The target is a DUF427 domain-containing protein from the Terrabacteria group.

Target sequence: MKRTPAPPYRGEGPHALWHVSEDRSIRHFAPHRAATAASDEPLVWAIDTRHLPLYWFPRDCPRCTFWASPRTTDEDVARFLDGQRDSRVHVTEDGWHERVAAARLYLYRMPPERFLEDSDVAGYWVSRETVDPLDVVEIDGLIGRHAAAGIVLHGVPNLWPLWEDVIASTLEFSGIRLRNALPLPAGAS

The starting design is a helical minibinder of 65 residues: MSDEEIEKMSDEEVKENMKYTKSNIVMLENMLKEDEHLSKEQKERIIKRIKELIDLYERLKARLQ

Backbone model:
Amino acid sequence: MKRTPAPPYRGEGPHALWHVSEDRSIRHFAPHRAATAASDEPLVWAIDTRHLPLYWFPRDCPRCTFWASPRTTDEDVARFLDGQRDSRVHVTEDGWHERVAAARLYLYRMPPERFLEDSDVAGYWVSRETVDPLDVVEIDGLIGRHAAAGIVLHGVPNLWPLWEDVIASTLEFSGIRLRNALPLPAGAS
Amino acid sequence: MSDEEIEKMSDEEVKENMKYTKSNIVMLENMLKEDEHLSKEQKERIIKRIKELIDLYERLKARLQ
Repeated sequence: MKRTPAPPYRGEGPHALWHVSEDRSIRHFAPHRAATAASDEPLVWAIDTRHLPLYWFPRDCPRCTFWASPRTTDEDVARFLDGQRDSRVHVTEDGWHERVAAARLYLYRMPPERFLEDSDVAGYWVSRETVDPLDVVEIDGLIGRHAAAGIVLHGVPNLWPLWEDVIASTLEFSGIRLRNALPLPAGAS
Repeated sequence: MSDEEIEKMSDEEVKENMKYTKSNIVMLENMLKEDEHLSKEQKERIIKRIKELIDLYERLKARLQ
């Protein structure tokens, strides 16, 4: 039984669920309809610890994230992961570097018994009821946090060429807030 | 991914691959609905990729039955 490992979780336990926000004052998480969700059903969303680093970014920061799975070819490992099959890579646009470096986030620890892994998107858990967080943790230093977790974080001038290559590859991937990425320049082809 | 590679996977590996494959399909479908800046050519490439991922998903699902 072999799985591509997520970056190491540090200290929160293997079953912890999280909601990430820039708002330090949230006391209750009420169900809401997410603009990007396939379903209109109002839900409270949480992510597991394995996928939490996808949200180590300012809220609006576009990012392309990818890693190997058992189906990922050696050619794609060489091309996208610098030959390191257990690597995880997060890429944003160069224009976001300072905002990522300066970001302060609040990680709300969510009660896992209130959630179901009943989402079409891997790593996301849902509740149909209002949920009160168990705790809140403030984090910053996101560039260093990526490095400490063994996640390669870097920038590119424009995410779309990389994103197109990644989605055509044999990697696992997640793109978040890509509507906020700079559009491809007209006539640059 | 070849059918031969799928046959060599454990049941748990197949289920994990199905989970991530489905997640990627949904993510790309949502992108097509929302992103105002995609060119016609970008949309066509994303649609082609979605079709390939759906094929993979169905082959993984069939392996478990």

The site on the target has a hydrophobic patch formed by Trp160, Trp163, Ile167 and Phe173. Around it lie the acidic Glu164 and Glu172 and loops carrying Thr36, Ser69 to Arg71, and Asp120 to Ala122.

None of these binders has been made or tested; all structures and outcomes are computed. Each variant is built from, and compared with, the best design so far, called the baseline.

## Variant 1: D35F

Taken on its own, D35F is predicted to be binding-neutral. Asp35, in a binder loop, rests against target Trp160 and Arg179. Phenylalanine also reaches target Leu178, but binder Glu34 loses contact with target Thr36, perhaps offsetting the gain. The starting design remains the baseline.

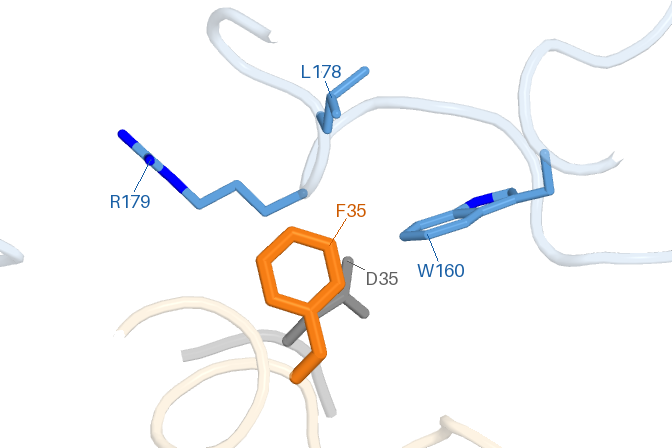
D35F beside target Trp160, Leu178 and Arg179, with the old side chain gray, the new one orange and target residues blue. The close-ups each come from a single predicted structure, whose polar contacts are dashed; some don't hold up in repeat predictions, and the text doesn't count them.

## Variant 2: K33V

K33V seems to leave predicted affinity intact and is not kept. Lys33, in the binder's second helix, only grazes target Ala38, and valine makes no lasting contact. Contacts elsewhere shift without evident net benefit.

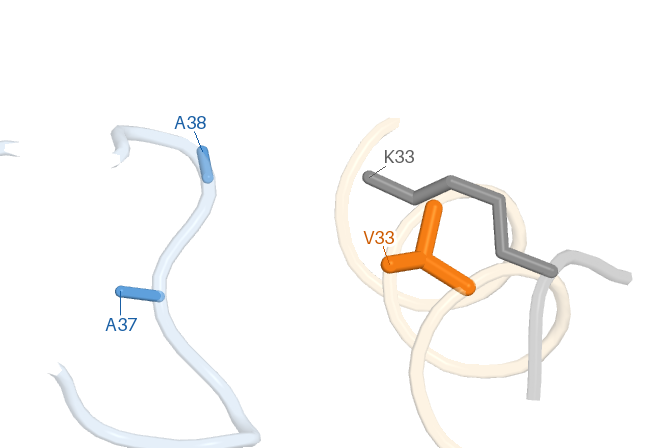
K33V near target Ala37 and Ala38.

## Variant 3: E34Q

With E34Q in place, the modelled binder engages the target about as well as the baseline does. Glutamate and glutamine both lie against target Thr36, suggesting that this contact needs no charge. The baseline stands.

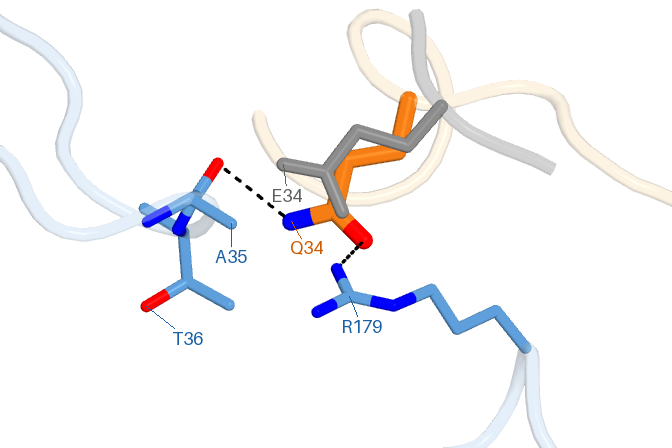
E34Q near target Ala35, Thr36 and Arg179.

## Variant 4: E16N/K19A/K22H

The predicted effect of E16N/K19A/K22H on binding is negative, and the changes are dropped. Binder Lys19 and Lys22 form salt bridges with target Glu117 and Asp120, respectively. Alanine loses the first, while histidine replaces the second with a hydrogen bond. Binder position 16 has no stable contact before or after. The lost charge pairs are a plausible cause, though no change is isolated.

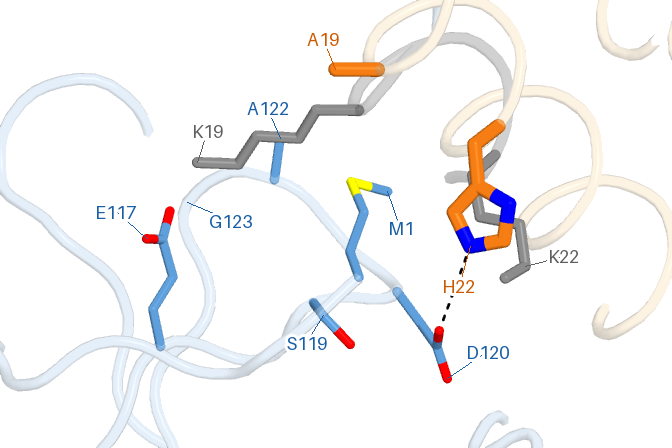
K19A and K22H near target Glu117, Asp120 and Ala122.

## Variant 5: M27T/Q42L/R49I

By the model's reckoning, the M27T/Q42L/R49I variant is a stronger binder, and it becomes the baseline. Binder Thr27 keeps methionine's contacts with target Trp163 and Phe173 but not those with Ser174 and Gly175. In the binder's third helix, Leu42 leans on target Glu164, to which glutamine had hydrogen-bonded.

Binder Ile49 retains packing against target Ile167 and Ala168. It gives up arginine's hydrogen bonds to the target backbone but removes a positive charge near target Arg71. Relief of repulsion may help, although the three contributions cannot be separated.

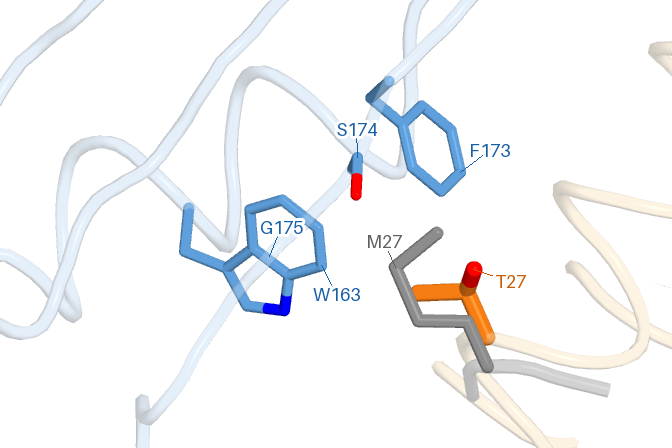
M27T near target Trp163, Phe173, Ser174 and Gly175.

## Variant 6: N30Q/E34D/I49R

Taken as a set, N30Q/E34D/I49R is predicted to disfavor binding and is discarded. Binder Gln30 preserves a hydrogen bond to the backbone of target Thr36, and binder position 34 stays marginal. Arginine regains its hydrogen bonds but again sits near target Arg71. This fits the proposed repulsion without proving it.

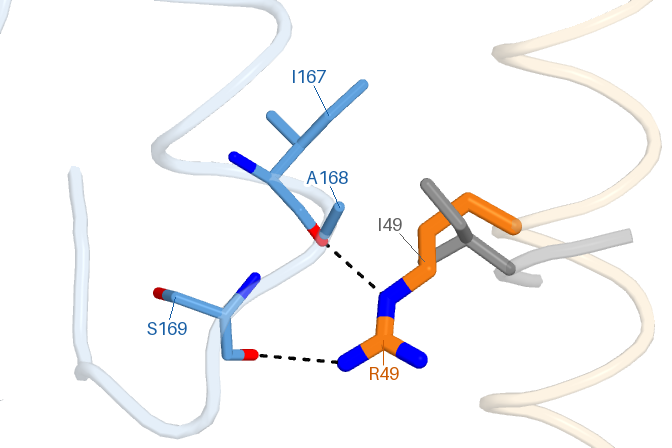
I49R near target Ile167, Ala168 and Ser169.

## Variant 7: D35Q

D35Q seems to leave computed affinity about where it is. The binder's loop residue trades contact with target Trp160 for packing and a backbone hydrogen bond at target Arg179. The exchange appears even, and the baseline is retained.

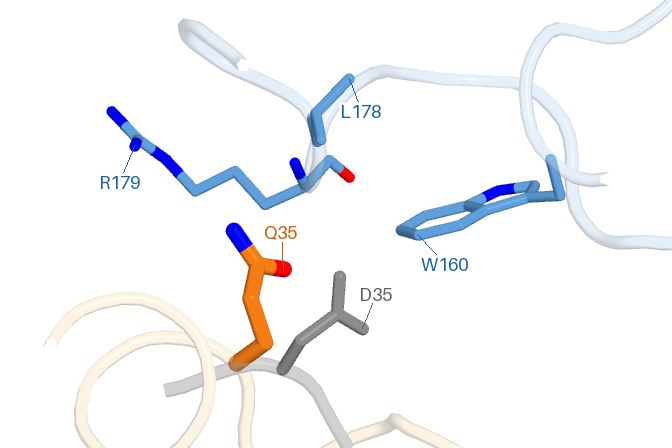
D35Q near target Trp160, Leu178 and Arg179.

## Variant 8: E16A/Y20E/M31R

With E16A/Y20E/M31R in place, predicted engagement of the target is far worse, so the baseline stands. Binder Glu20 puts a negative charge beside target Glu172, where tyrosine was neutral. Binder Arg31 brings charge into the hydrophobic patch, touching target Trp160 and Leu178 but losing methionine's contact with Trp163. Either could be costly, whereas binder Ala16 forfeits only a glancing contact with target Pro70.

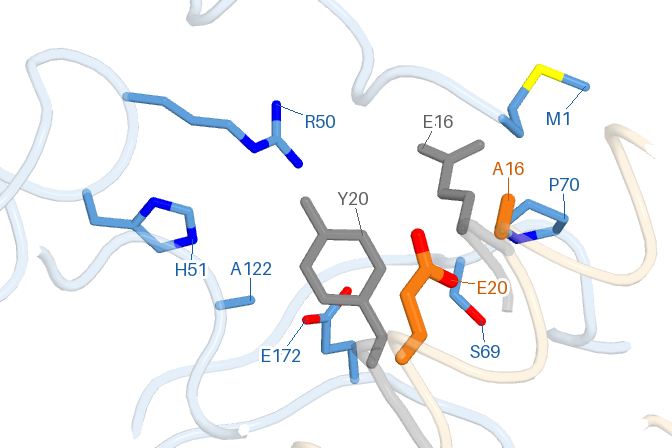
Y20E and E16A near target Pro70, Ala122 and Glu172.

## Variant 9: N17Q

The computed effect of N17Q on binding is positive, and the change is carried forward. Asn17, in the binder's second helix, contacts only target Pro70. Glutamine keeps that contact, lies against target Arg71, and hydrogen-bonds to target Ser69 and the Arg71 backbone. Its extra methylene probably brings the amide within reach of these partners.

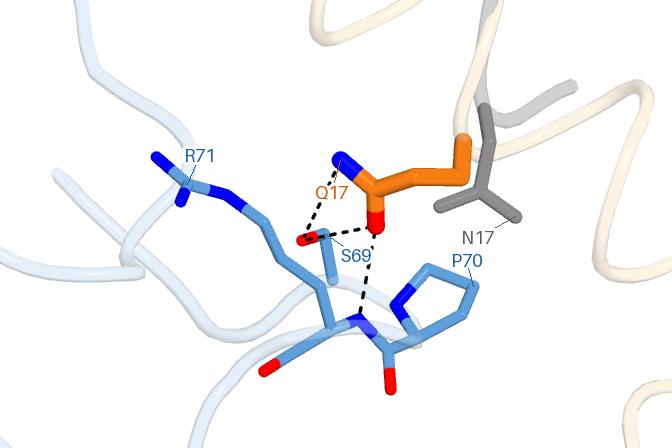
N17Q near target Ser69, Pro70 and Arg71.

## Variant 10: D35F

By the model's reckoning, D35F on this newer baseline gives about as good a binder, and it is not adopted. Binder Asp35 now has no persistent contact, while phenylalanine reaches target Trp160, Leu178 and Arg179. Binder Leu42 loses its own contact with that tryptophan, so one contact may simply replace another.

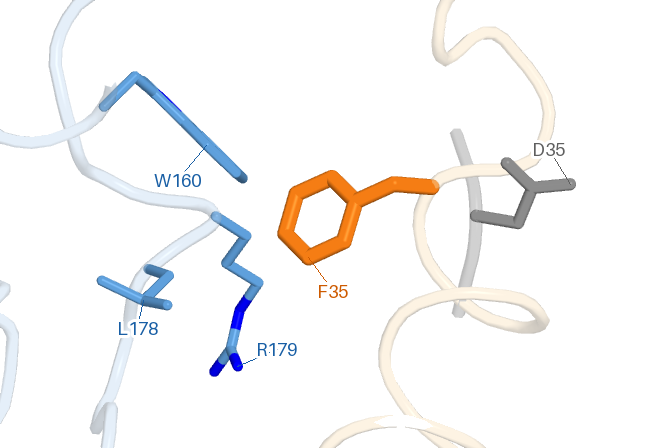
D35F near target Trp160, Leu178 and Arg179.

## Variant 11: M1W

Taken on its own, M1W is predicted to disfavor binding strongly and is rejected. Both side chains at the binder's N-terminus touch target Arg71. With tryptophan, however, binder Gln17 loses its hydrogen bond to target Ser69, and binder Glu13 and Gln17 both lose target Pro70. The bulky ring may disturb the fit along this loop.

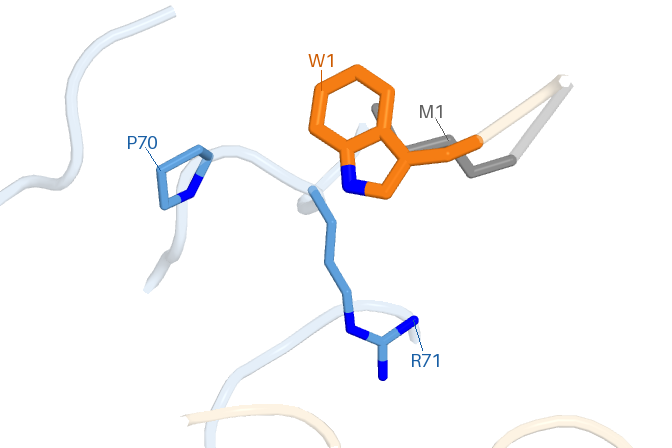
M1W near target Pro70 and Arg71.

## Variant 12: Y20A

Y20A seems to enhance predicted affinity and joins the baseline. Binder Tyr20 touches target Ser69, Pro70 and Glu172, and alanine keeps only the last. Among other shifts, target Phe173 gains a backbone hydrogen bond from binder Asn24 and packing from binder Thr27, while contacts with target Ala122 are lost. A smaller side chain may let the helix settle better against the target strand.

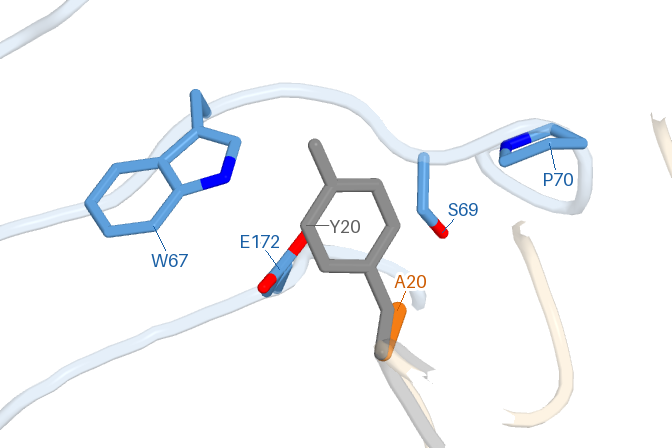
Y20A near target Trp67, Ser69, Pro70 and Glu172.

## Variant 13: Q17Y

With Q17Y in place, the target is expected to be engaged far less well, so glutamine stays. Tyrosine still contacts target Ser69, Pro70 and Arg71 but lacks the hydrogen bond to Ser69. Binder Glu13 and Glu16 also lose target Pro70, suggesting that the ring fits this loop less well than a flexible amide.

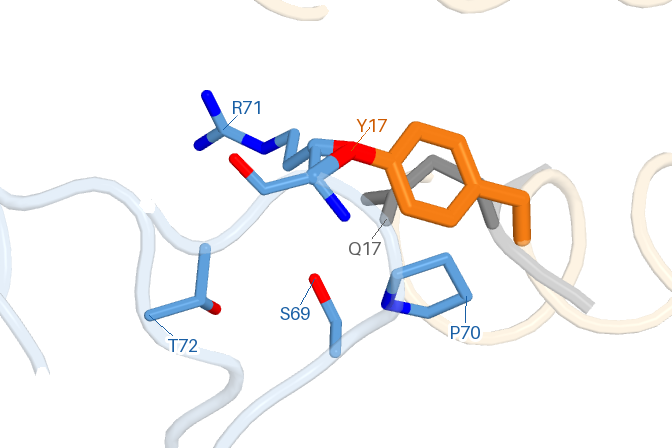
Q17Y near target Ser69, Pro70, Arg71 and Thr72.

## Variant 14: E41G

The modelled effect of E41G on binding is neutral. Neither residue at this position in the binder's third helix makes sustained contact with the target. Glycine generally destabilizes helices, but no binding penalty is evident here. The change is not kept.

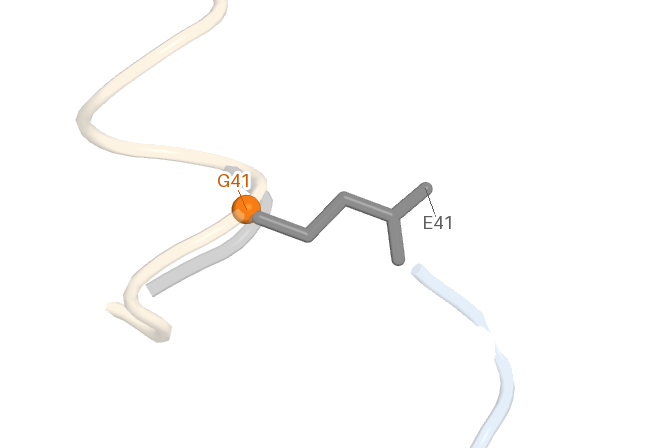
E41G, with no target residue close enough to draw.

## Variant 15: M31F

By the model's reckoning, the M31F variant binds about as well as the baseline, which is retained. Like methionine, phenylalanine nestles against target Trp160 and Trp163. It adds target Leu178, while binder Thr27 loses target Trp163. Either hydrophobic side chain appears to suit the patch.

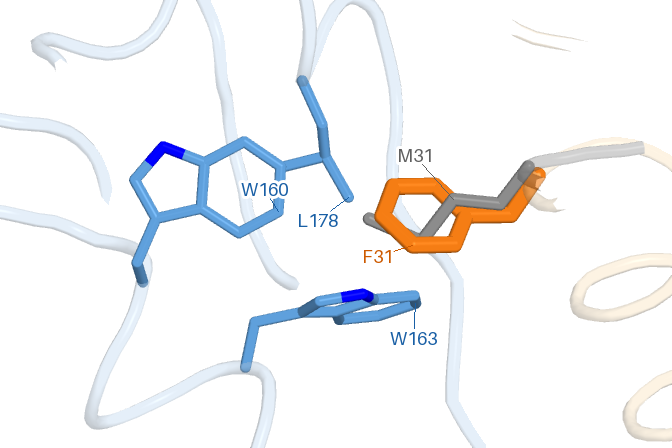
M31F near target Trp160, Trp163 and Leu178.

## Variant 16: V26I

Taken on its own, V26I appears binding-neutral in the prediction and is left out. Both branched side chains meet target Val121. A new salt bridge between binder Glu34 and target Arg179 brings no clear advantage.

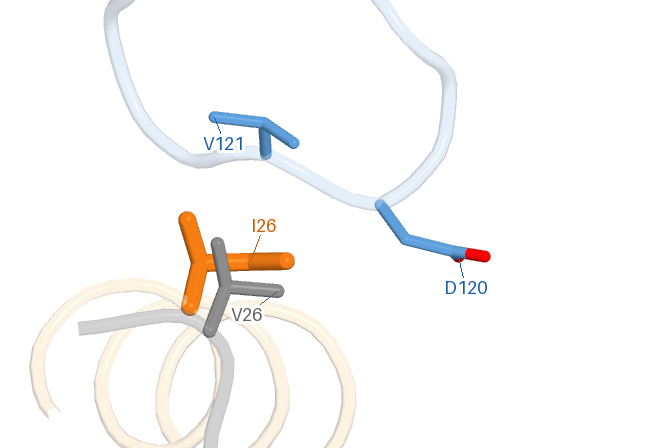
V26I near target Asp120 and Val121.

## Variant 17: N24A/N30T/S39Y

N24A/N30T/S39Y seems to leave predicted affinity intact, and the baseline stands. Binder Ala24 still touches target Phe173 but loses hydrogen bonds to the backbone there and at target Leu171. Binder Thr30 only brushes target Thr36, against which asparagine packed, and binder position 39 stays outside the interface. The contacts do not explain why these losses are tolerated.

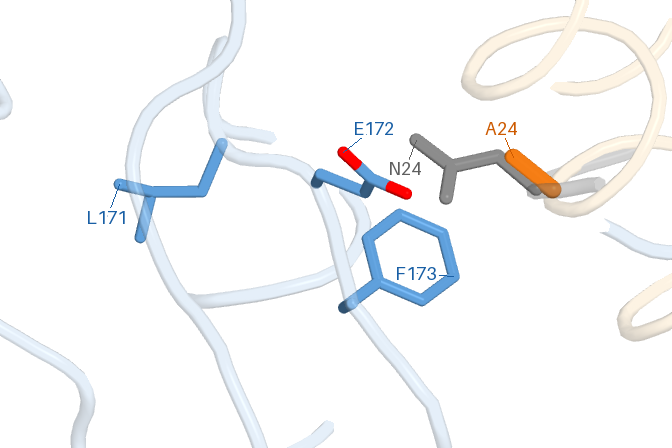
N24A near target Leu171, Glu172 and Phe173.

## What the predictions favor

The best design is variant 12, which carries N17Q/Y20A/M27T/Q42L/R49I. It is predicted to bind far better than the starting design, with a confidently modelled interface.

Final sequence: MSDEEIEKMSDEEVKEQMKATKSNIVTLENMLKEDEHLSKELKERIIKIIKELIDLYERLKARLQ

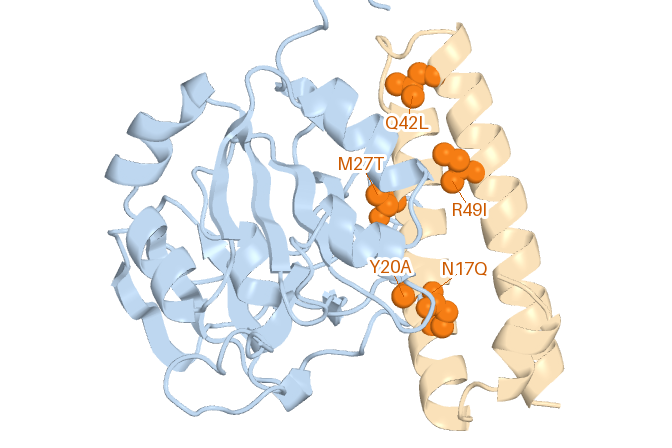
The final complex, with the target pale blue, the binder pale orange and side chains that differ from the start as orange spheres.

The predictions favor a binder that covers the target's hydrophobic patch with uncharged side chains. Binder Thr27, Leu28 and Met31 do this from the second helix, with phenylalanine tolerated at 31, supported by binder Leu38, Leu42, Ile46 and Ile49. The evidence for the changes at 27, 42 and 49 applies to them as a group.

The clearest individual preferences are glutamine at binder position 17, hydrogen-bonding to the target's Ser69 to Arg71 loop, and a small alanine at binder position 20. Binder Lys19 and Lys22 seem worth keeping near the target's acidic loop, while the changes tried at binder positions 26, 33, 34, 35 and 41 bring no predicted gain.

The predictions argue against bulky aromatics at binder positions 1 and 17. Less certainly, because the changes come in groups, they also disfavor charge at binder position 31 and like charges facing target Arg71 or Glu172.